A lone tryptophan lies near one end of a largely helical site on the target, a DUF45 domain-containing protein from Thermodesulfobacteriota. The binder set against it was a 94-residue minibinder. No binding measurements enter this account; every structure and effect is a prediction.

Target sequence: MDTVNTIHIPGVGVACLHRSRRARRMSISVTASGEVRVTLPHGGTVSQAEAFLCERSAWVAAHRQKACLLRLHHKRLTGIHRPVSRKNAEILLRERLDHLARKYGFPCNKVSIRNQKSRWGSCSADNNISINQKLARLPDRLIDFVLLHELVHTRVKNHSKDFWLELGKYVCDDVETLRREFRQYRLDLL

Starting binder: MKRKELEKKFIKAMNLMAAIHAVITKEDAEVDDEELDKLVDQLADILDMSEKSKKKAKKALKSKNQKAKDAIFTELIEKVDEYFEYHNEEMEKQ

Here is the predicted structure of the unmutated complex.
Amino acid sequence: MDTVNTIHIPGVGVACLHRSRRARRMSISVTASGEVRVTLPHGGTVSQAEAFLCERSAWVAAHRQKACLLRLHHKRLTGIHRPVSRKNAEILLRERLDHLARKYGFPCNKVSIRNQKSRWGSCSADNNISINQKLARLPDRLIDFVLLHELVHTRVKNHSKDFWLELGKYVCDDVETLRREFRQYRLDLL
Amino acid sequence: MKRKELEKKFIKAMNLMAAIHAVITKEDAEVDDEELDKLVDQLADILDMSEKSKKKAKKALKSKNQKAKDAIFTELIEKVDEYFEYHNEEMEKQ
């Protein structure tokens, strides 16, 4: 169903309008995919949104350029890895997680391989572990880093000093080096 | 700083980032070190980068190590985000 909340602006293109009762002023955002959104406060009109966007078309273009650069850069970081189907990603991640859990004796209950938009993985209080299937697109050392991060949560439920010391026992490199490398990979760009 | 000035700085910073990206993604090794230094200098001036950060970026971008180039590019984008998020928040307080 098409929304009547889209507008077409010279120099910007298509923008999505979002009416918000909580917003006090009009604002623009650009998503990682380059989608332009305008938030209208109560009483804001479509004409006001059009004028606002036209006035800021160069700003919008610059934010789209940033989104494009991030996508291009991220594609280089991930595009040299072998293609991984969704089925093969689940097999690879489940087998690797099971291997690490057995090798180091981590007590995990249920394991789920998901395709979530905003999380790489999680561990519940009951040691139910969820892993994002897109993790399979990262280098092997970072796959292990994330899997071990969740497995260590079966023993240490927070991110205290004890957690990082425990994680350091199992990873193949310095934890801070792995964290810096991992930050280059953005889930919202995959 | 006025909103229009901040917006102009952001546009220039992103043009500089695009130029840096184009240089570090070239497959032939014809990189002009002087041109790259100028791009970093201009970006550093916009972002109020320390001399230490500026030298680190120049060294990494000129290395033959592609992993170092990719890592510093990510750091520079993060510095752009931090700078402009900070100044936009300061304007919102006024």

Binder helix 1 ran along the target from R56 and W59 to R76, while binder helix 4 faced target L70, H73, R183 and Q184. Each set of mutations was made on the best binder so far, the working design, and compared with it. All mutations were in the binder.

## Design 1

N15->F changed a helix 1 residue that grazed target Q65, and T74->V a helix 4 residue that hydrogen-bonded to target H73 and lay against Q184. The predicted outcome was a loss of affinity. F15 still only grazed Q65, and V74 touched both old partners without the hydrogen bond, probably giving up a polar contact for little return.

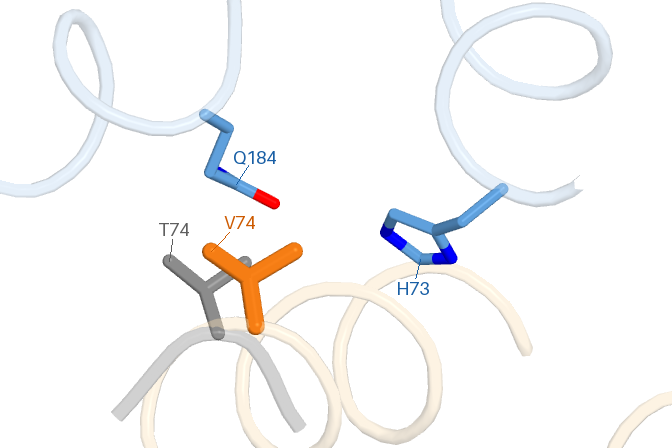
T74->V beside target H73 and Q184, with the old side chain gray, the new one orange and target residues blue. Throughout, dashed lines are the polar contacts of just the one model drawn; the text goes by what most predictions agree on, which may be fewer bonds.

## Design 2

E7->Y and E92->R replaced glutamates that formed salt bridges with target R56 and R25, respectively; E7 also touched target W59. The variant showed about the same predicted binding and was not kept. Y7 lay against target R56, A58 and W59, while R92 put a positive charge near R25. The added packing may have offset the lost bridges.

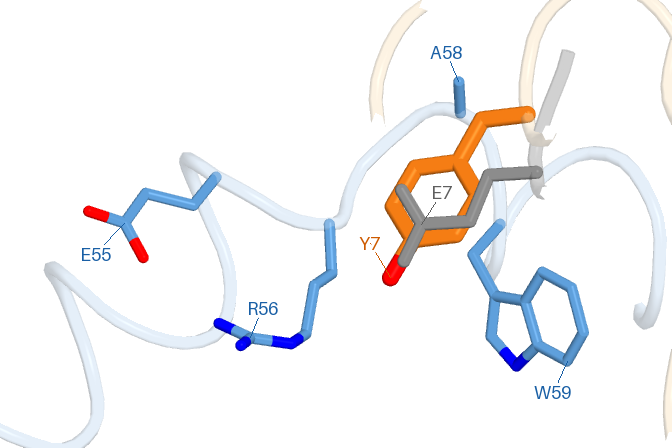
E7->Y with target E55, R56, A58 and W59.

## Design 3

F10->A and M14->F altered helix 1, where F10 rested on target A62 and H63, and M14 on target K66. There was reason to expect weaker binding. F14 reached target Q65 as well as K66, but A10 scarcely met A62 and left H63. That retreat was a plausible cause.

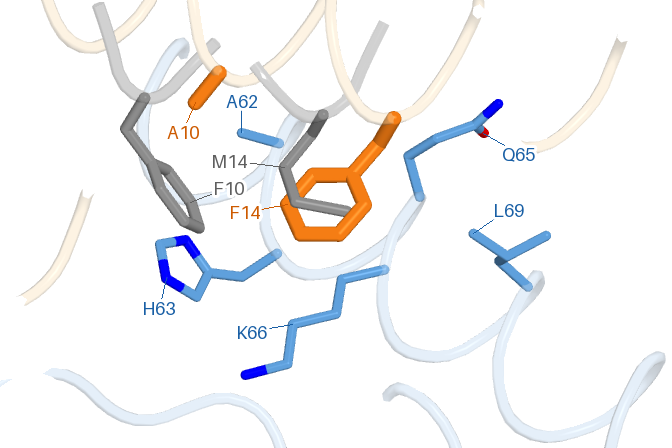
M14->F and F10->A with target A62, H63, Q65, K66 and L69.

## Design 4

Helix 4 received A71->L, at a residue that brushed target Q184, and F73->E, at one that leaned on target H73. The modelled outcome was a large decline, with no reliable placement of the binder. Replacing an aromatic ring with a charge may have disrupted the interface or the binder's own packing.

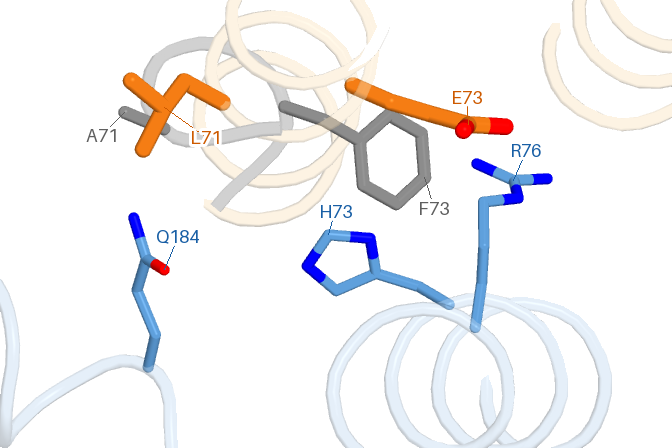
F73->E and A71->L with target H73, R76 and Q184.

## Design 5

D70->E and I77->V also fell in helix 4. D70 had a salt bridge to target R76, a backbone hydrogen bond to target H73, and packing against H73 and L77; I77 touched target L70. The predicted outcome was a large loss of affinity, and the binder could not be positioned with confidence. Both mutations preserved chemistry but changed length, suggesting a tight fit for at least one.

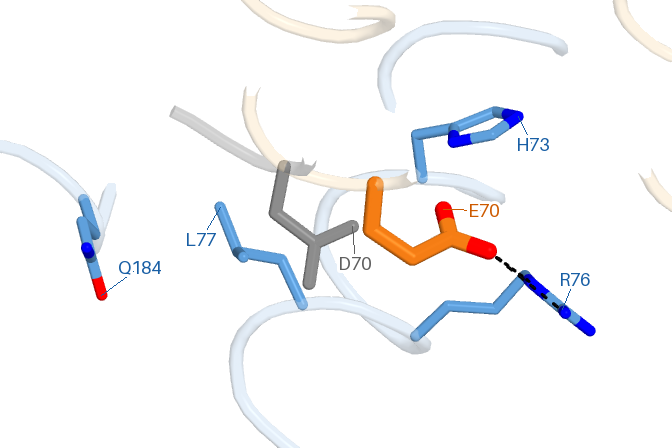
D70->E with target H73, R76, L77 and Q184.

## Design 6

E7->D shortened the acid that paired with target R56 and touched W59, while F10->E replaced the ring on target A62 and H63. The variant showed better predicted binding and became the working design. D7 kept both contacts and added target A58. E10 stayed on A62 and hydrogen-bonded to H63, so a polar partner may suit that histidine, though the gain belonged to the pair.

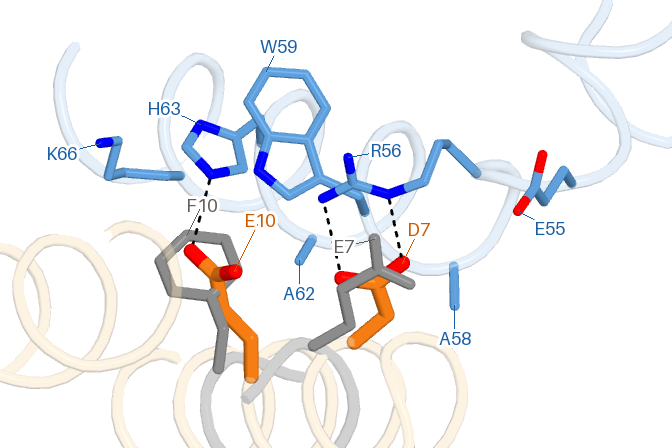
F10->E and E7->D with target E55, R56, A58, W59, A62, H63 and K66.

## Design 7

M14->Q, K67->E and E78->Q came together. M14 now lay on target A62, Q65 and K66; in helix 4, K67 sat near the like-charged target R141, and E78 paired with target R183. Binding was expected to be much weaker. Q14 kept the same neighbors, but neither E67 nor Q78 held a steady contact. The lost bridge and the more polar residue at 14 could both have contributed.

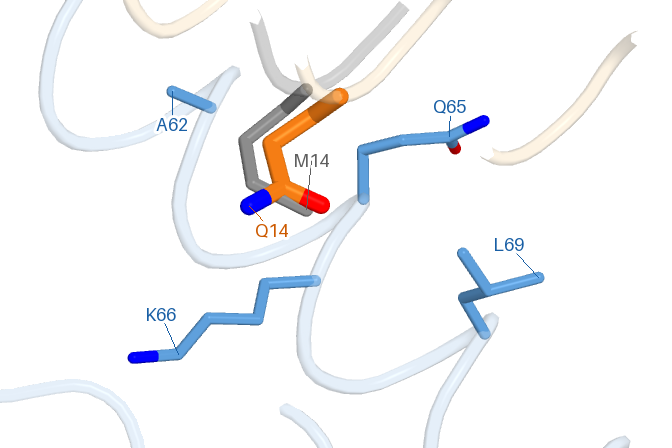
M14->Q with target A62, Q65, K66 and L69.

## Design 8

The binder received I11->L, against target A61 and A62, and M14->F, against target A62, Q65 and K66. The modelled outcome was an improvement, and both mutations were carried forward. Their partners stayed the same, while binder M17 reached target L69 and binder T74 hydrogen-bonded to target Q184. Leucine and phenylalanine perhaps fitted better over the small alanines and the aliphatic stems of Q65 and K66.

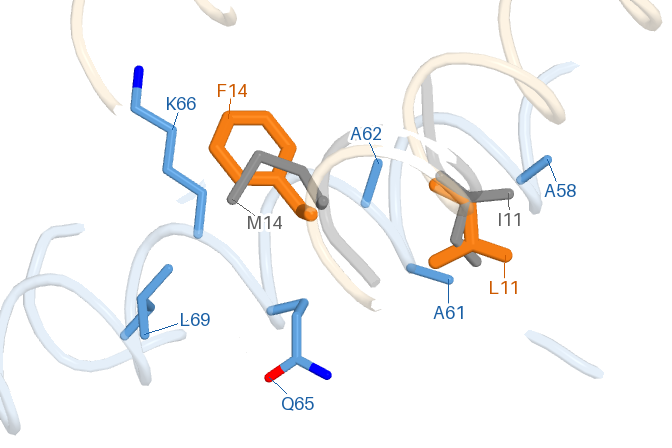
M14->F and I11->L with target A58, A61, A62, Q65, K66 and L69.

## Design 9

D7->N neutralized the acid bridging to target R56 beside A58 and W59. K67->D reversed a charge that lay near target R141 and now paired with target E181. The predicted outcome was a large loss of affinity. N7 kept only its packing, and D67 had no lasting partner. Losing both salt bridges, with nothing much in exchange, was the likely reason.

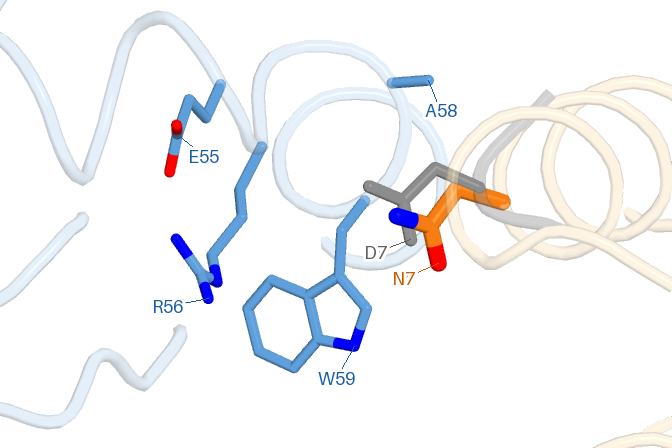
D7->N with target E55, R56, A58 and W59.

## Design 10

L11->M and F14->V altered the residues covering target A61 and A62, and target A62, Q65 and K66, respectively. The variant showed poorer predicted binding. M11 retained its neighbors, but V14 no longer reached A62, and binder M17 left target L69. Valine was probably too short here, and its branching is also less suited to a helix.

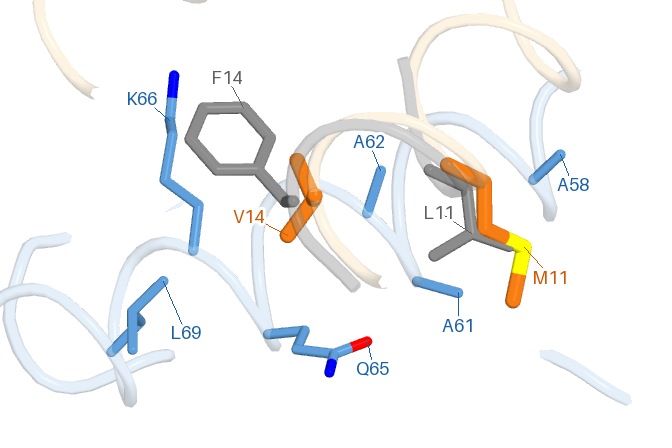
F14->V and L11->M with target A58, A61, A62, Q65, K66 and L69.

## Design 11

R3->Y replaced a helix 1 arginine lying against the like-charged target R56, and D7->A removed the acid that paired with R56 and touched target A58 and W59. There was reason to expect weaker binding. Y3 rested on R56, and A7 on A58 and W59. The lost salt bridge may have outweighed any relief from repulsion.

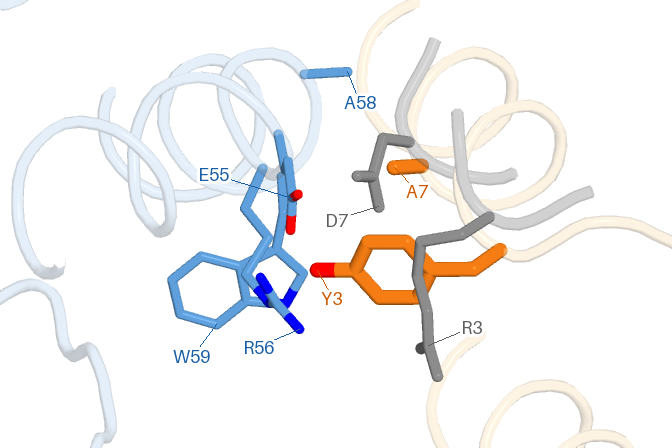
D7->A and R3->Y with target E55, R56, A58 and W59.

## Design 12

D7->M changed the same acid beside target R56, A58 and W59, while F14->S took the ring off target A62, Q65 and K66. The modelled outcome was a steep decline. M7 touched R56 and W59 without a salt bridge, and S14 hydrogen-bonded to Q65 and the A62 backbone. These bonds apparently could not make up for the missing ring and charge.

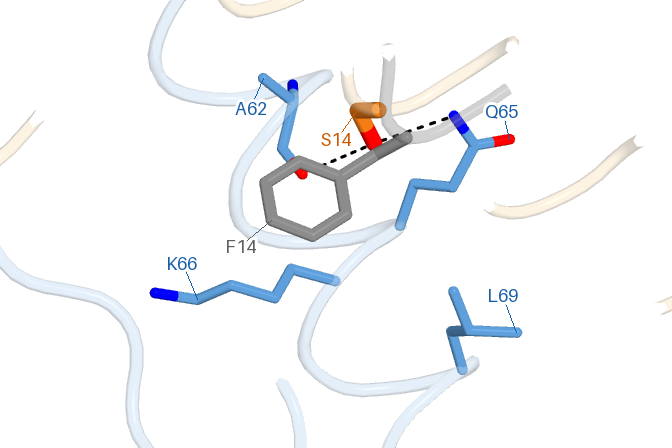
F14->S with target A62, Q65, K66 and L69.

## Design 13

D7->E lengthened the partner of target R56, E10->D shortened the residue on target A62 and H63, and F14->K replaced the ring on target A62, Q65 and K66. The predicted outcome was a large loss of affinity. E7 and K14 kept their predecessors' contacts, but D10 lost the hydrogen bond to H63. That loss, and a positive charge beside K66, were plausible causes.

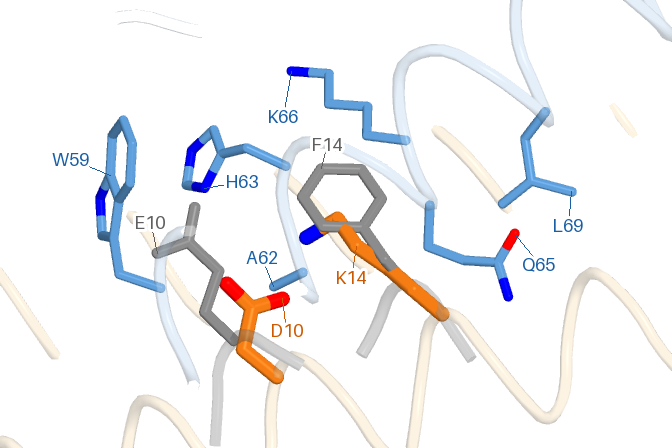
F14->K and E10->D with target W59, A62, H63, Q65, K66 and L69.

## Design 14

E10->L, M17->N and A71->L spanned both helices. E10 touched target A62 and hydrogen-bonded to H63, M17 rested on target L69, and A71 skimmed target Q184. The variant showed poorer predicted binding. L71 packed against target R180 and Q184, but L10 kept only A62, and N17 hardly reached L69. The helix 1 losses probably outweighed the new helix 4 contact.

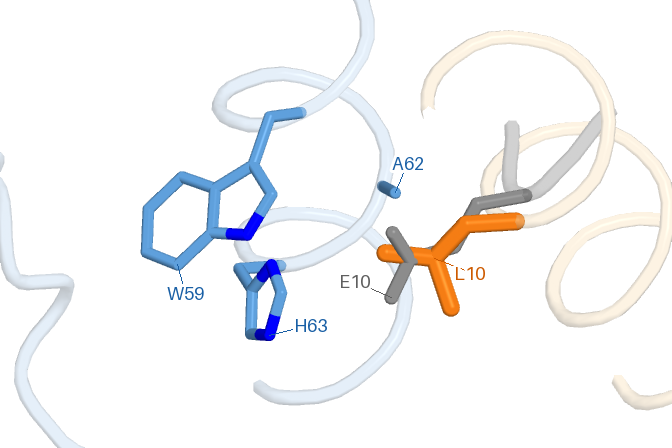
E10->L with target W59, A62 and H63.

## Design 15

D7->E and L11->I restored starting residues, where D7 met target R56, A58 and W59, and L11 met target A61 and A62. Binding was expected to be weaker. E7 kept the salt bridge but left A58, and I11 shifted onto target A58, W59 and A62. Binder R3 also left R56, hinting that helix 1 sat differently.

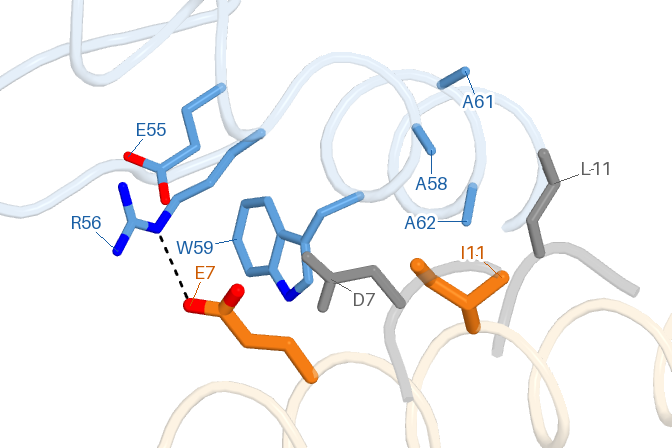
L11->I and D7->E with target E55, R56, A58, W59, A61 and A62.

## Design 16

Two charges were reversed: K8->E, at a helix 1 residue that grazed target A58, and E89->K, at a helix 4 residue with no steady target partner. The modelled outcome was essentially no change, and the working design stood. Neither gained a contact, presumably because both were peripheral.

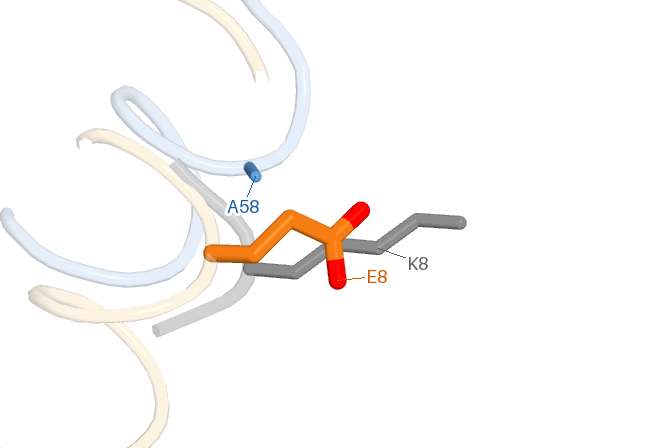
K8->E with target A58.

## Design 17

L11->D changed the leucine on target A61 and A62, and F73->G removed the ring then touching target L69 and H73. The predicted outcome was a large loss of affinity, with no trustworthy bound arrangement. A charge against the alanines could have been responsible, as could a helix-weakening glycine in place of the ring.

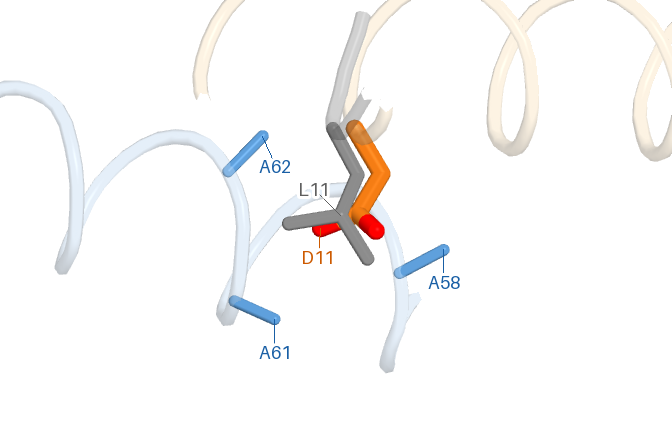
L11->D, overlaid on the working design's pose, with target A58, A61 and A62.

## Design 18

R3->Q, A71->I and T74->Y were combined. R3 lay against target R56, A71 brushed target Q184, and T74 touched Q184 and hydrogen-bonded to it and to target H73. The variant showed better predicted binding and became the working design. Q3 stayed on R56 without the repulsion, and I71 lay on target R180 and E181. Y74 packed against target L70, H73, R183 and Q184 and hydrogen-bonded to the R183 backbone, while binder E75 paired with R180. The broader helix 4 contact probably helped, though no mutation was tested alone.

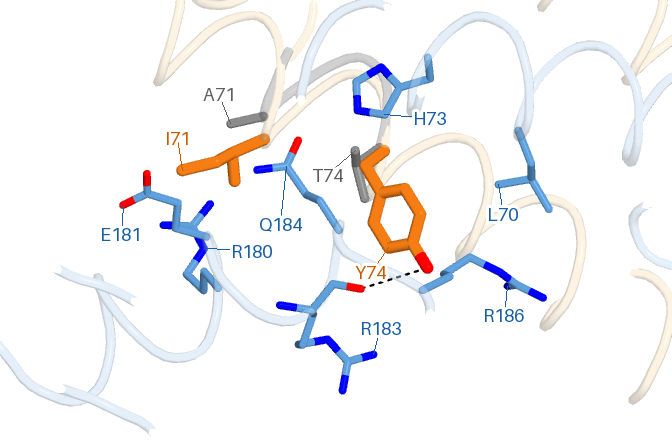
T74->Y and A71->I with target L70, H73, R180, E181, R183, Q184 and R186.

## The resulting binder

Design 18 was the best overall, with a confidently modelled interface and predicted binding far better than at the start. It carried R3->Q, E7->D, F10->E, I11->L, M14->F, A71->I and T74->Y.

Final binder: MKQKELDKKELKAFNLMAAIHAVITKEDAEVDDEELDKLVDQLADILDMSEKSKKKAKKALKSKNQKAKDIIFYELIEKVDEYFEYHNEEMEKQ

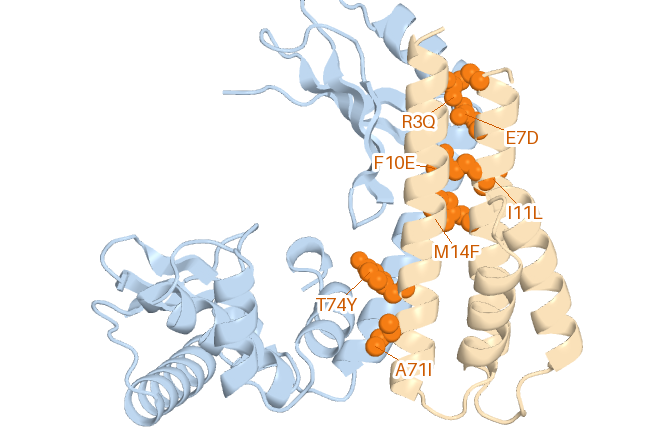
The final complex, with the target pale blue, the binder pale orange and side chains that differ from the start as orange spheres.

## What the target wanted

Because mutations came in groups, these preferences were inferred from combinations. On binder helix 1, the predictions favored aspartate at 7 for target R56, glutamate at 10 to reach target H63, and leucine at 11 with phenylalanine at 14 to cover the target from A61 to K66. Neutral glutamine suited position 3. Variants with a small or polar residue at 14, or a charge at 11, did worse.

On binder helix 4, they favored isoleucine at 71 against target R180 and E181, and tyrosine at 74, spanning target H73 and R183. They also favored keeping binder D70, F73 and I77 around target L70, H73 and R76, since every variant altering one lost a dependable pose. Binder E75, E78 and D81 supplied acids for target R180, R183 and K66. Even so, the predictions argued against adding acids wherever an arginine lay nearby: both variants with one at 67, near target R141 but also E181, fared much worse.